A surface that mixes charged and nonpolar side chains poses a double problem: a binder has to cover the nonpolar parts while giving hydrogen-bond or ionic partners to the polar groups it shields from water. The largely helical site considered here, on a DUF86 domain-containing protein, was of this kind, with leucine and isoleucine lying among lysines, carboxylates and amides. A series of antibody Fv variants was ranked against it.

Target sequence: MYDKNKENILDIKEAIEKIFSFTNNISNHEEFHQNQIVFDAVMMNFVVIGEAVSRLTDDFISKNNHIDWIKIKGLRNIIAHDYVGIDVEEIWQIVKNTIPEFNNQINEMLKHF

Starting design: VH: QVQLQESGPGLVKPSETLSLTCTVSGFSSSIHMDHWVRQAPGKGLEWLGVIYEDEDPTYNTPFTSRLTISVDTSKNQFSLKLSSVTAADTAVYYCARGRFSGIQHWGQGTLVTVSS VL: EIVLTQSPDFQSVTPKEKVTITCRASQSVYTSLHWYQQKPDQSPKLLIKHATTLNSGIPSRFSGSGSGTDFTLTINSLEAEDAATYYCQQDSNDPYTFGQGTKLEIK

In silico complex, binder last:
């Protein structure tokens, strides 16, 4: 049986791995912002992650309710709010803390498909 | 700088609904999560719930049947309603605003007493 | 629900001493653990975010360490103004939870 939830989780995993690859040589939010190609690529992968979360079924979300899905889905909205007014330190904290935590949760979920 | 101010009645009768409003002023980032936290006299902090912009709120488990958190973006306000209150709901109620991590901005708190 | 257990509940301390407060989570919260200071009759104030990151405007005598289930807040040279109650808080899992608090008093 095709599992749409599994495909969306794999899409999320791929986007997370791209974020890690793009940022592995960046040490702080000032370096992050100065590298505009990396910055834009990370922001685009936030959209990919948030959109993939929006395609998960309600049943899947409820069975994994220990994950803060609303926060993660909100990643897709960051670009839409105001690119000029973005708090770069906040975005960097998402890269350094939120994304690695979510990656661990994704890896744990993938063990159970 | 972001400032938050709680408003509402300081005294509520048992079985009635506690209603508070938080007014947010000052410059804010584009991303925020709005929280209600309370603290009973002499006790610790208790998280009540959160709303991400105008999305559906998330509530702490004991409160899911009694608590409503809502947003009025036209007034820069978010609100709390807690139905069927008892003396155990007497507390200082804080509204607060965070981003993705931690809660950066707190109101001054308002004491709500539940008494006959 | 993730339970955060702080230790100690209360500590009487002398200025200039190093103070250590611990927070233990009932399951992993990764690095989604934050520390707050609350002085009497005041609102909580964010000190440390993501276990180790000093919040803007917080004195460097405060530091945080740990990940997973075991976390520590350290005040390296206590000042009189640091008399307060300290709370840890996690936002890894719904519902978000606070520790029970650690009260520091000056001798």
């Amino acid at each position: 049986m095709y599992d749409k939830n599994k495909e969306n989780i794999l899409d999320i995993k791929e986007a997370i791995e791209k974020i890690f690859s793009f940022t592995n040589n960046i040490s702080n939010h000032e370096e992050f912002h100065q590298n505009q190609i990396v910055f834009d690529a990370v922001m685009m992968n936030f959209v990919v992650i948030g959109e993939a979360v929006s395609r998960l079924t309600d049943d899947f979300i409820s069975k994994n309710n220990h994950i803060d899905w609303i926060k993660i889905k909100g990643l897709r909205n960051i670009i839409a709010h105001d690119y000029v007014g973005i708090d770069v330190e906040e975005i960097w904290q998402i890269v350094k803390n939120t994304i690695p935590e979510f990656n661990n949760q994704i890896n744990e979920m993938l063990k159970h498909f | 700088q972001v400032q938050l101010q709680e408003s509402g009645p300081g005294l509520v009768k048992p079985s009635e609904t506690l209603s508070l409003t938080c007014t947010v002023s000052g410059f804010s980032s584009s991303i925020h999560m709005d929280h209600w936290v309370r603290q009973a006299p002499g006790k610790g902090l208790e998280w009540l719930g959160v709303i991400y912009e105008d999305e559906d709120p998330t509530y702490n488990t004991p409160f899911t049947s009694r608590l409503t958190i809502s947003v009025d973006t036209s007034k820069n306000q978010f609100s709390l309603k807690l139905s069927s209150v008892t003396a155990a709901d007497t507390a200082v109620y804080y509204c607060a605003r965070g981003r993705f991590s931690g809660i950066q901005h707190w109101g001054q708190g308002t004491l709500v007493t539940v008494s006959s | 629900e993730i339970v955060l257990t702080q230790s100690p509940d209360f500590q009487s301390v002398t200025p200039k001493e190093k103070v250590t407060i611990t927070c233990r989570a009932s399951q992993s919260v990764y690095t989604s653990l934050h520390w707050y200071q609350q002085k009497p009759d005041q609102s909580p104030k964010l000190l440390i975010k993501h276990a180790t990151t000093l919040n803007s405007g917080i004195p460097s005598r405060f530091s945080g360490s740990g990940s997973g289930t075991d976390f520590t807040l350290t005040i390296n040279s206590l000042e009189a103004e640091d008399a307060a109650t300290y709370y840890c808080q996690q936002d890894s899992n719904d519902p978000y939870t606070f520790g029970q608090g650690t009260k520091l008093e000056i001798k």

Every structure and every change in binding described here was a computational prediction, and none was measured. Each trial was made from the best design so far and compared with it. Antibody residues are marked heavy or light and numbered sequentially along each chain; residues without a chain name belong to the target.

## Trial 1

Glutamate in place of heavy Ser30, together with histidine in place of heavy Phe100, was predicted to destabilize the complex. The serine, in CDR-H1, had rested against target His81. The phenylalanine, in CDR-H3, had lain against Lys71, Leu75 and Ile94, with its backbone hydrogen-bonded to Glu90. A more polar ring may have suited these neighbors less well, but the variant gave no reliable structure, and the two effects could not be separated.

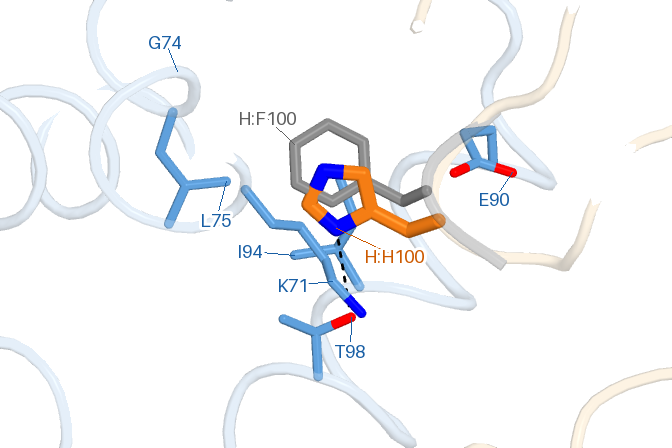
Histidine (orange) in place of heavy Phe100 (gray), with target residues in blue, including Lys71, Leu75, Glu90 and Ile94. Throughout, dashed lines are the polar contacts of just the one model drawn; the text counts only contacts that most of the models share.

## Trial 2

A variant with glutamate in place of light His50 and glycine in place of light Ser92 scored below the starting design. The CDR-L2 histidine had contacted target Gln93 and Asn97, and the CDR-L3 serine had hydrogen-bonded to Glu101. The new binding geometry was uncertain. Either the added charge or the missing hydroxyl could have been responsible.

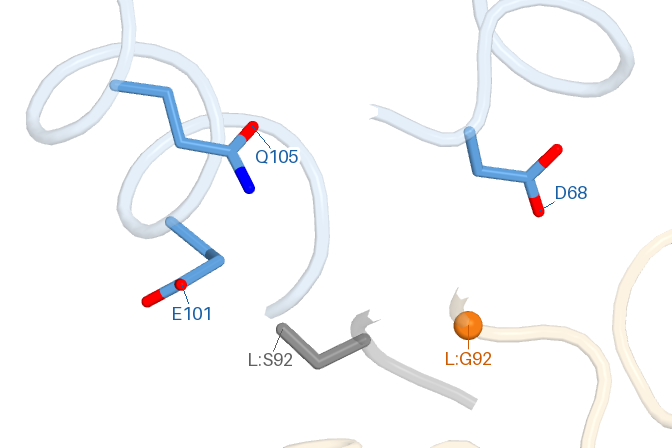
Glycine in place of light Ser92, with target Asp68, Glu101 and Gln105.

## Trial 3

Isoleucine in place of heavy Phe100 was computed to be unfavorable. The replacement kept a nonpolar side chain but exchanged a flat ring for a branched shape. Its contacts could not be assigned with confidence, although the outcome suggested that hydrophobicity alone was insufficient beside target Lys71, Leu75 and Ile94.

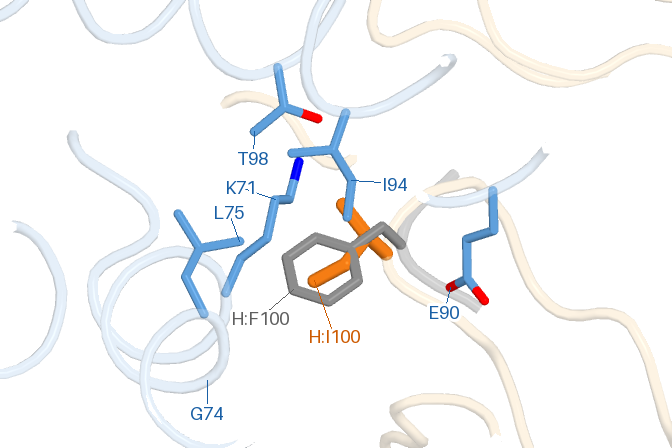
Isoleucine in place of heavy Phe100, with target Lys71, Leu75, Glu90 and Ile94.

## Trial 4

With valine in place of heavy Ile31, the variant scored below the starting design. This CDR-H1 isoleucine had made a nonpolar contact with target Ile78. Valine, one carbon smaller, may have reached that partner less well, but no dependable model was available to show it.

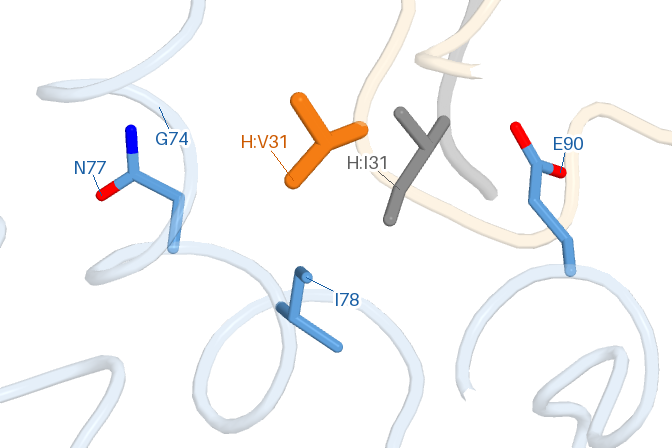
Valine in place of heavy Ile31, with target Gly74, Asn77, Ile78 and Glu90.

## Trial 5

Leucine in place of heavy Ser29 and lysine in place of light Ser92 were jointly predicted to destabilize the complex. The heavy-chain serine had made no consistent target contact, whereas the light-chain serine had hydrogen-bonded to Glu101. Lysine could in principle have paired with that carboxylate, but the complex was not modelled reliably, and neither replacement could be blamed individually.

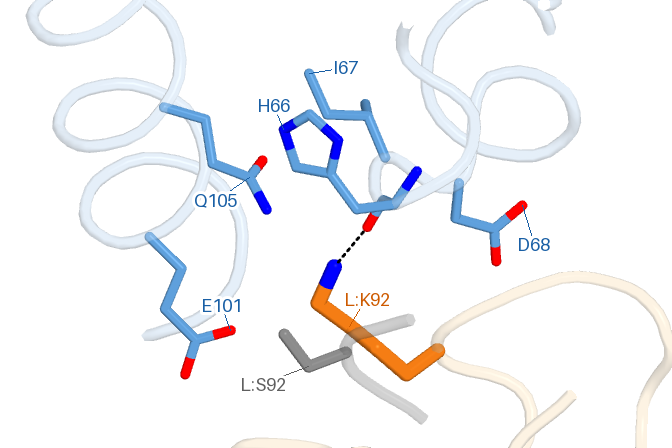
Lysine in place of light Ser92, with target His66, Asp68, Glu101 and Gln105.

## Trial 6

Glutamate in place of heavy Phe100 scored about level with the starting design, which remained the best design so far. The backbone hydrogen bond to target Glu90 and the contact with Ile94 survived, while packing against Lys71 and Leu75 gave way to a hydrogen bond with Thr98. Elsewhere, heavy Arg99 gained a hydrogen bond to the Lys71 backbone, and light His50 gained one to Gln93. New polar interactions may thus have offset the lost packing.

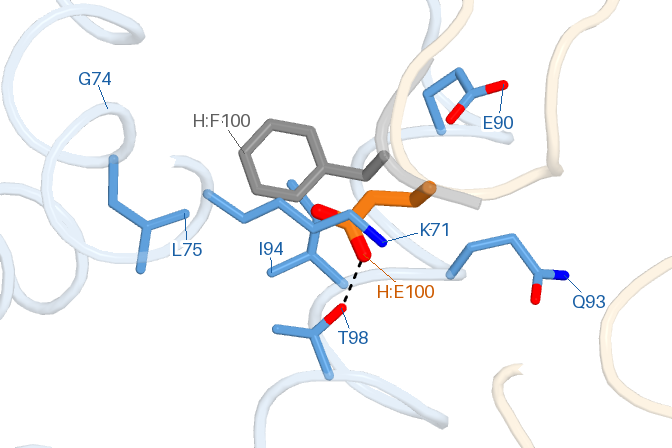
Glutamate in place of heavy Phe100, with target Lys71, Glu90, Ile94 and Thr98.

## Trial 7

Asparagine in place of light Tyr30 was computed to be unfavorable. The CDR-L1 tyrosine had lain across target Glu101 and Asn104. The variant could not be placed confidently on the target, but a short amide would plausibly have covered less of this helix than the aromatic ring did.

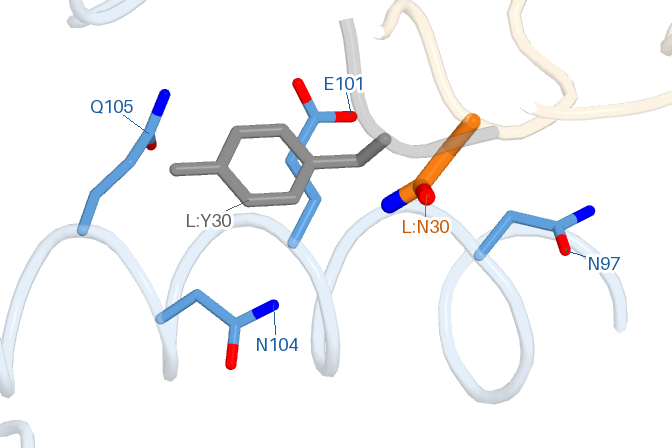
Asparagine in place of light Tyr30, with target Asn97, Glu101, Asn104 and Gln105.

## Trial 8

Leucine in place of light Asp94 was predicted to stabilize the complex and was carried forward. The aspartate, in CDR-L3, had held its negative charge close to that of target Asp68. Leucine instead packed against Asp68, and its backbone formed a hydrogen bond with the backbone of His66. Relief of repulsion and the new contacts apparently outweighed two losses: the hydrogen bond from light Thr31 to Asn97, and the contact of light His50 with Gln93.

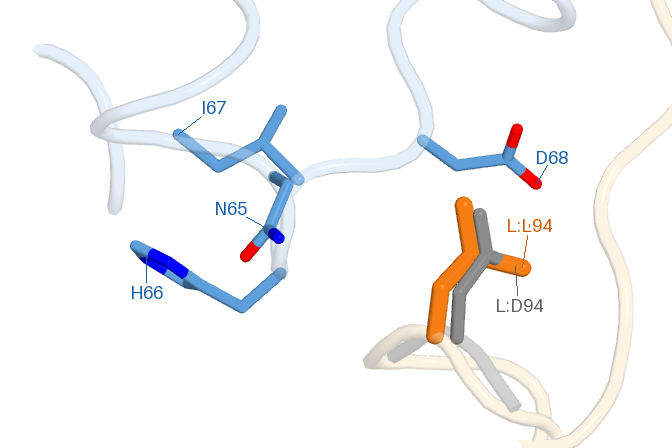
Leucine in place of light Asp94, with target Asn65, His66, Ile67 and Asp68.

## Trial 9

Threonine in place of light Leu94 scored below the best design so far. Whether the contacts with target His66 and Asp68 persisted was unclear, because the predicted arrangement was unreliable. Since threonine was also uncharged, the comparison suggested that leucine's larger nonpolar side chain contributed something beyond neutrality.

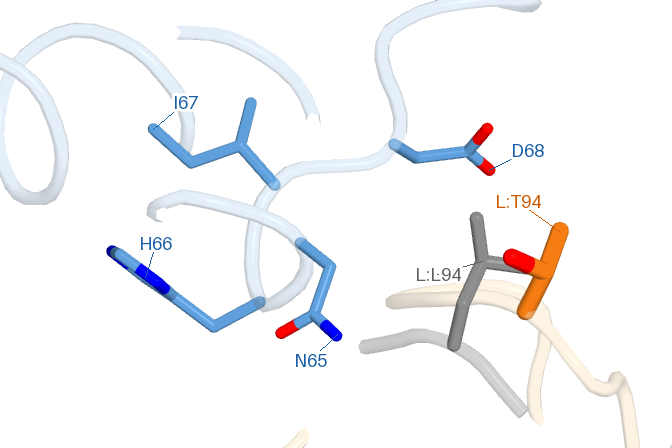
Threonine in place of light Leu94, with target Asn65, His66, Ile67 and Asp68.

## Trial 10

Histidine in place of light Ser92 was computed to be favorable and joined light Leu94 in the best design so far. It preserved the hydrogen bond to target Glu101 and also reached Gln105. Light Thr31 gained hydrogen bonds to Asn97 and Glu101, and the backbone of heavy Phe100 gained one to Lys71, although light Asp91 lost its salt bridge with that lysine. The benefit may therefore have been spread over several positions.

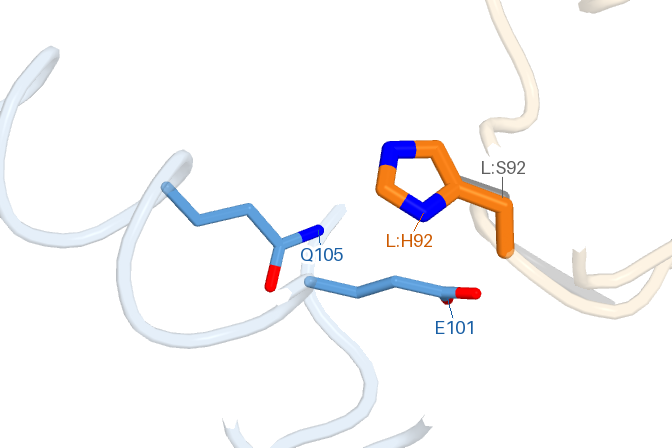
Histidine in place of light Ser92, with target Glu101 and Gln105.

## Trial 11

Leucine in place of heavy Phe100 was predicted to destabilize the complex severely. The phenylalanine had combined backbone hydrogen bonds to target Lys71 and Glu90 with packing against Lys71, Leu75 and Ile94. As with isoleucine, no trustworthy structure emerged, and an aliphatic side chain seemed a poor substitute for the ring.

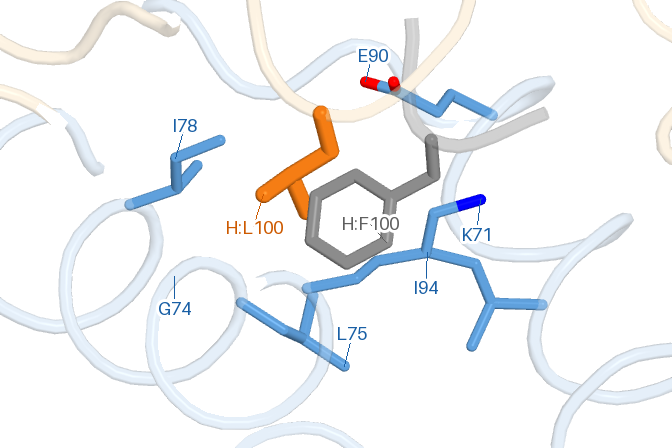
Leucine in place of heavy Phe100, with target Lys71, Leu75, Ile78 and Ile94.

## Trial 12

Glutamate in place of heavy Asp56 was computed to be roughly neutral and was not retained. Both residues, in CDR-H2, only grazed target Ile70. Lengthening a peripheral side chain while keeping its charge appeared to matter little.

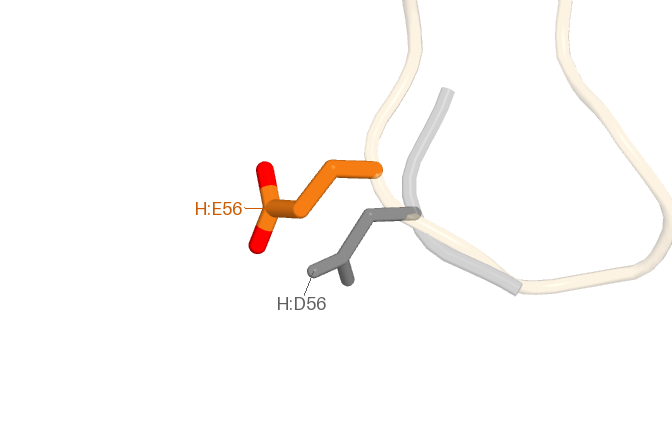
Glutamate in place of heavy Asp56, with no target residue near enough to be drawn.

## Trial 13

With histidine in place of light Ser32, the variant scored far below the best design so far. The CDR-L1 serine had hydrogen-bonded to target Glu101 through both backbone and side chain. Histidine made neither bond and merely brushed Asn97 and Thr98. Heavy-chain contacts also shifted: heavy Arg99 lost its salt bridge with Asp87, while heavy Glu55 gained one with Arg76. The ring probably could not fit where the small hydroxyl had engaged Glu101.

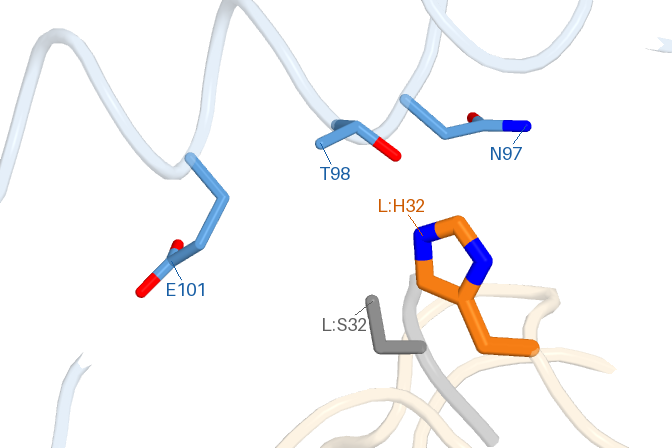
Histidine in place of light Ser32, with target Asn97, Thr98 and Glu101.

## Trial 14

Tryptophan in place of heavy Phe100 was computed to be strongly unfavorable. It kept the phenylalanine's contacts, added packing against target Glu90 and Thr98, and hydrogen-bonded to Thr98, so the local contacts did not explain the result. The larger ring may have disturbed the fit elsewhere, since light Tyr30 lost contact with Asn104 and light Ser32 lost its backbone hydrogen bond to Glu101.

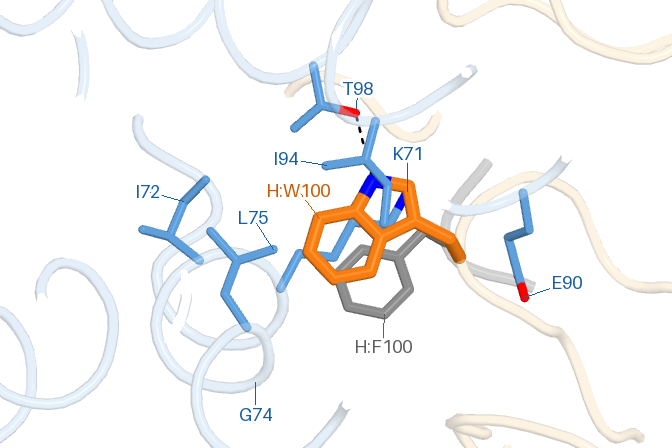
Tryptophan in place of heavy Phe100, with target Lys71, Leu75, Glu90, Ile94 and Thr98.

## Trial 15

Tyrosine in place of light Ser32 was predicted to destabilize the complex greatly. It packed against and hydrogen-bonded to target Thr98 but gave up the serine's bonds to Glu101. Its neighbors were affected too, with light Thr31 losing its backbone bond to Glu101 and light Tyr30 parting from Asn104. Together with the histidine variant, this suggested that bulk here disrupted the seating of CDR-L1.

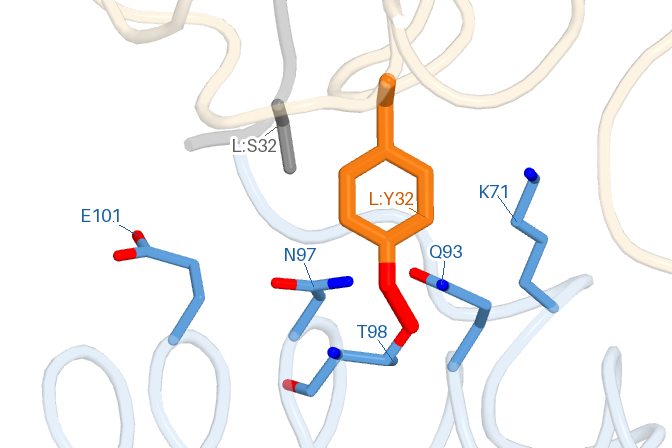
Tyrosine in place of light Ser32, with target Asn97, Thr98 and Glu101.

## Trial 16

The combination of tyrosine in place of heavy Phe100 and serine in place of light His92 scored below the best design so far. Tyrosine still lay against target Lys71, Leu75 and Ile94 and added a hydrogen bond to the Lys71 backbone, but the backbone bond to Glu90 disappeared. Serine kept the bond to Glu101 without reaching Gln105. Because serine had already scored below histidine in trial 10, the decline could not be assigned to tyrosine alone.

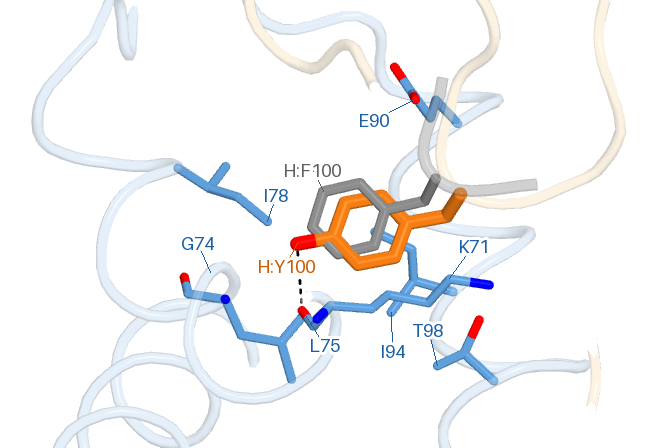
Tyrosine in place of heavy Phe100, with target Lys71, Leu75, Glu90 and Ile94.

## Trial 17

Threonine in place of heavy Arg99 was predicted to stabilize the complex greatly and was carried forward. The CDR-H3 arginine had formed a salt bridge with target Asp87 and leaned against Glu90. Threonine gave up the salt bridge and hydrogen-bonded directly to Glu90, as heavy Ser101 now did too. Other contacts were rearranged, with light Thr31 losing its bonds to Glu101 and light His92 packing against that residue. The shorter side chain may have let CDR-H3 settle around the Glu90 carboxylate, more than compensating for the lost ion pair.

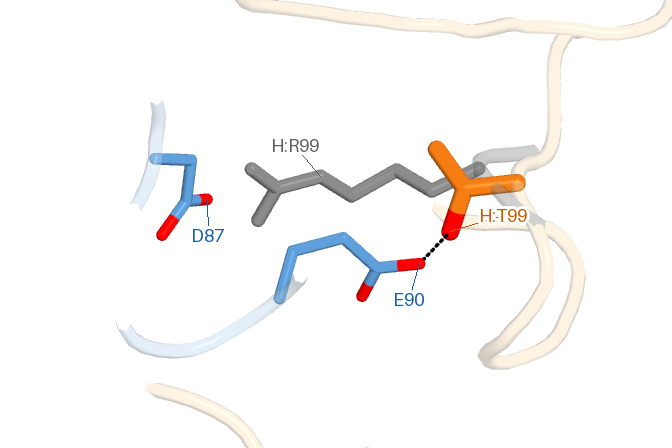
Threonine in place of heavy Arg99, with target Asp87 and Glu90.

## Trial 18

Threonine in place of heavy Pro57, with serine in place of light His92, was computed to be favorable, and both replacements were kept. The CDR-H2 proline had lacked a consistent target contact, and threonine only skimmed Ile70. Serine retained the hydrogen bond to Glu101 but lost histidine's packing against Glu101 and Gln105. These local changes did not explain the gain.

Elsewhere, heavy Ile31 reached Leu75, heavy Tyr52 left Gly74 and engaged Asp68, and heavy Glu55 lost its contacts with Ile70 and Lys73. Removing proline's backbone constraint may have allowed CDR-H2 to adjust, but that replacement was never tested alone.

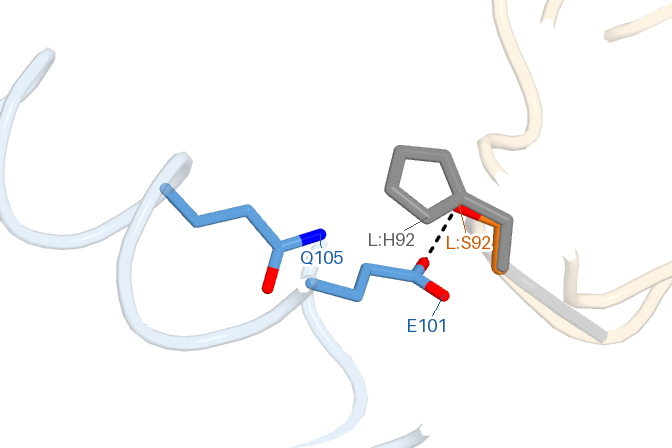
Serine in place of light His92, with target Glu101 and Gln105.

## The resulting design

The variant from trial 18 was the best overall and scored far above the starting design. It differed from the start by threonine in place of heavy Pro57, threonine in place of heavy Arg99 and leucine in place of light Asp94, since light position 92 had returned to serine. Its interface was predicted with confidence.

Final design: VH: QVQLQESGPGLVKPSETLSLTCTVSGFSSSIHMDHWVRQAPGKGLEWLGVIYEDEDTTYNTPFTSRLTISVDTSKNQFSLKLSSVTAADTAVYYCARGTFSGIQHWGQGTLVTVSS VL: EIVLTQSPDFQSVTPKEKVTITCRASQSVYTSLHWYQQKPDQSPKLLIKHATTLNSGIPSRFSGSGSGTDFTLTINSLEAEDAATYYCQQDSNLPYTFGQGTKLEIK

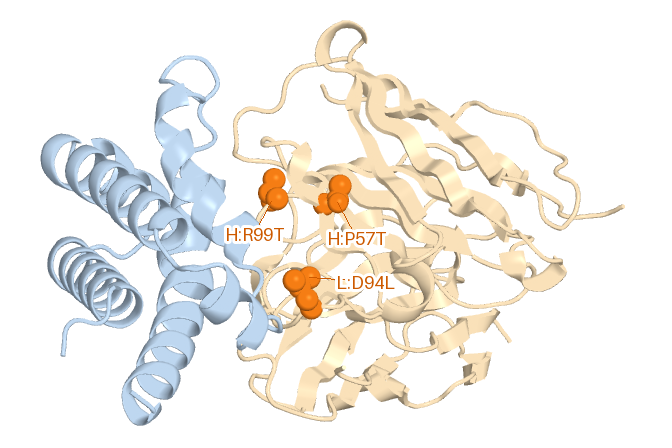
The whole final complex, with the target in pale blue, the antibody in pale orange and the side chains that differ from the start as orange spheres.

## What the predictions favored

The modelled interface combined nonpolar packing with closely fitted polar contacts. Heavy Phe100 lay against target Lys71, Leu75, Ile94 and Thr98, and heavy Ile31 covered Leu75 and Ile78. The predictions favored keeping both. At heavy position 100, aliphatic side chains and the larger tryptophan were unfavorable, and only glutamate drew level. The ring of light Tyr30, over Glu101 and Asn104, was likewise preferred to a small amide.

Around three of the target's carboxylates, the predictions favored uncharged partners. Glu90 was met by the hydroxyls of heavy Thr99 and heavy Ser101. Glu101 was best served by a small serine at light position 32 and a hydrogen-bonding serine or histidine at light position 92. Asp68 suited leucine at light position 94 and received hydrogen bonds from heavy Tyr52 and light Tyr96. The target's lysines took acidic partners, with light Asp91 at Lys71 and heavy Asp54 and heavy Asp56 at Lys73, although no trial isolated the value of those salt bridges.

The predictions argued against a negative charge at light position 94, a long arginine at heavy position 99, a shortened side chain at heavy position 31, and any bulky ring at light position 32 that cost the hydrogen bonds to Glu101.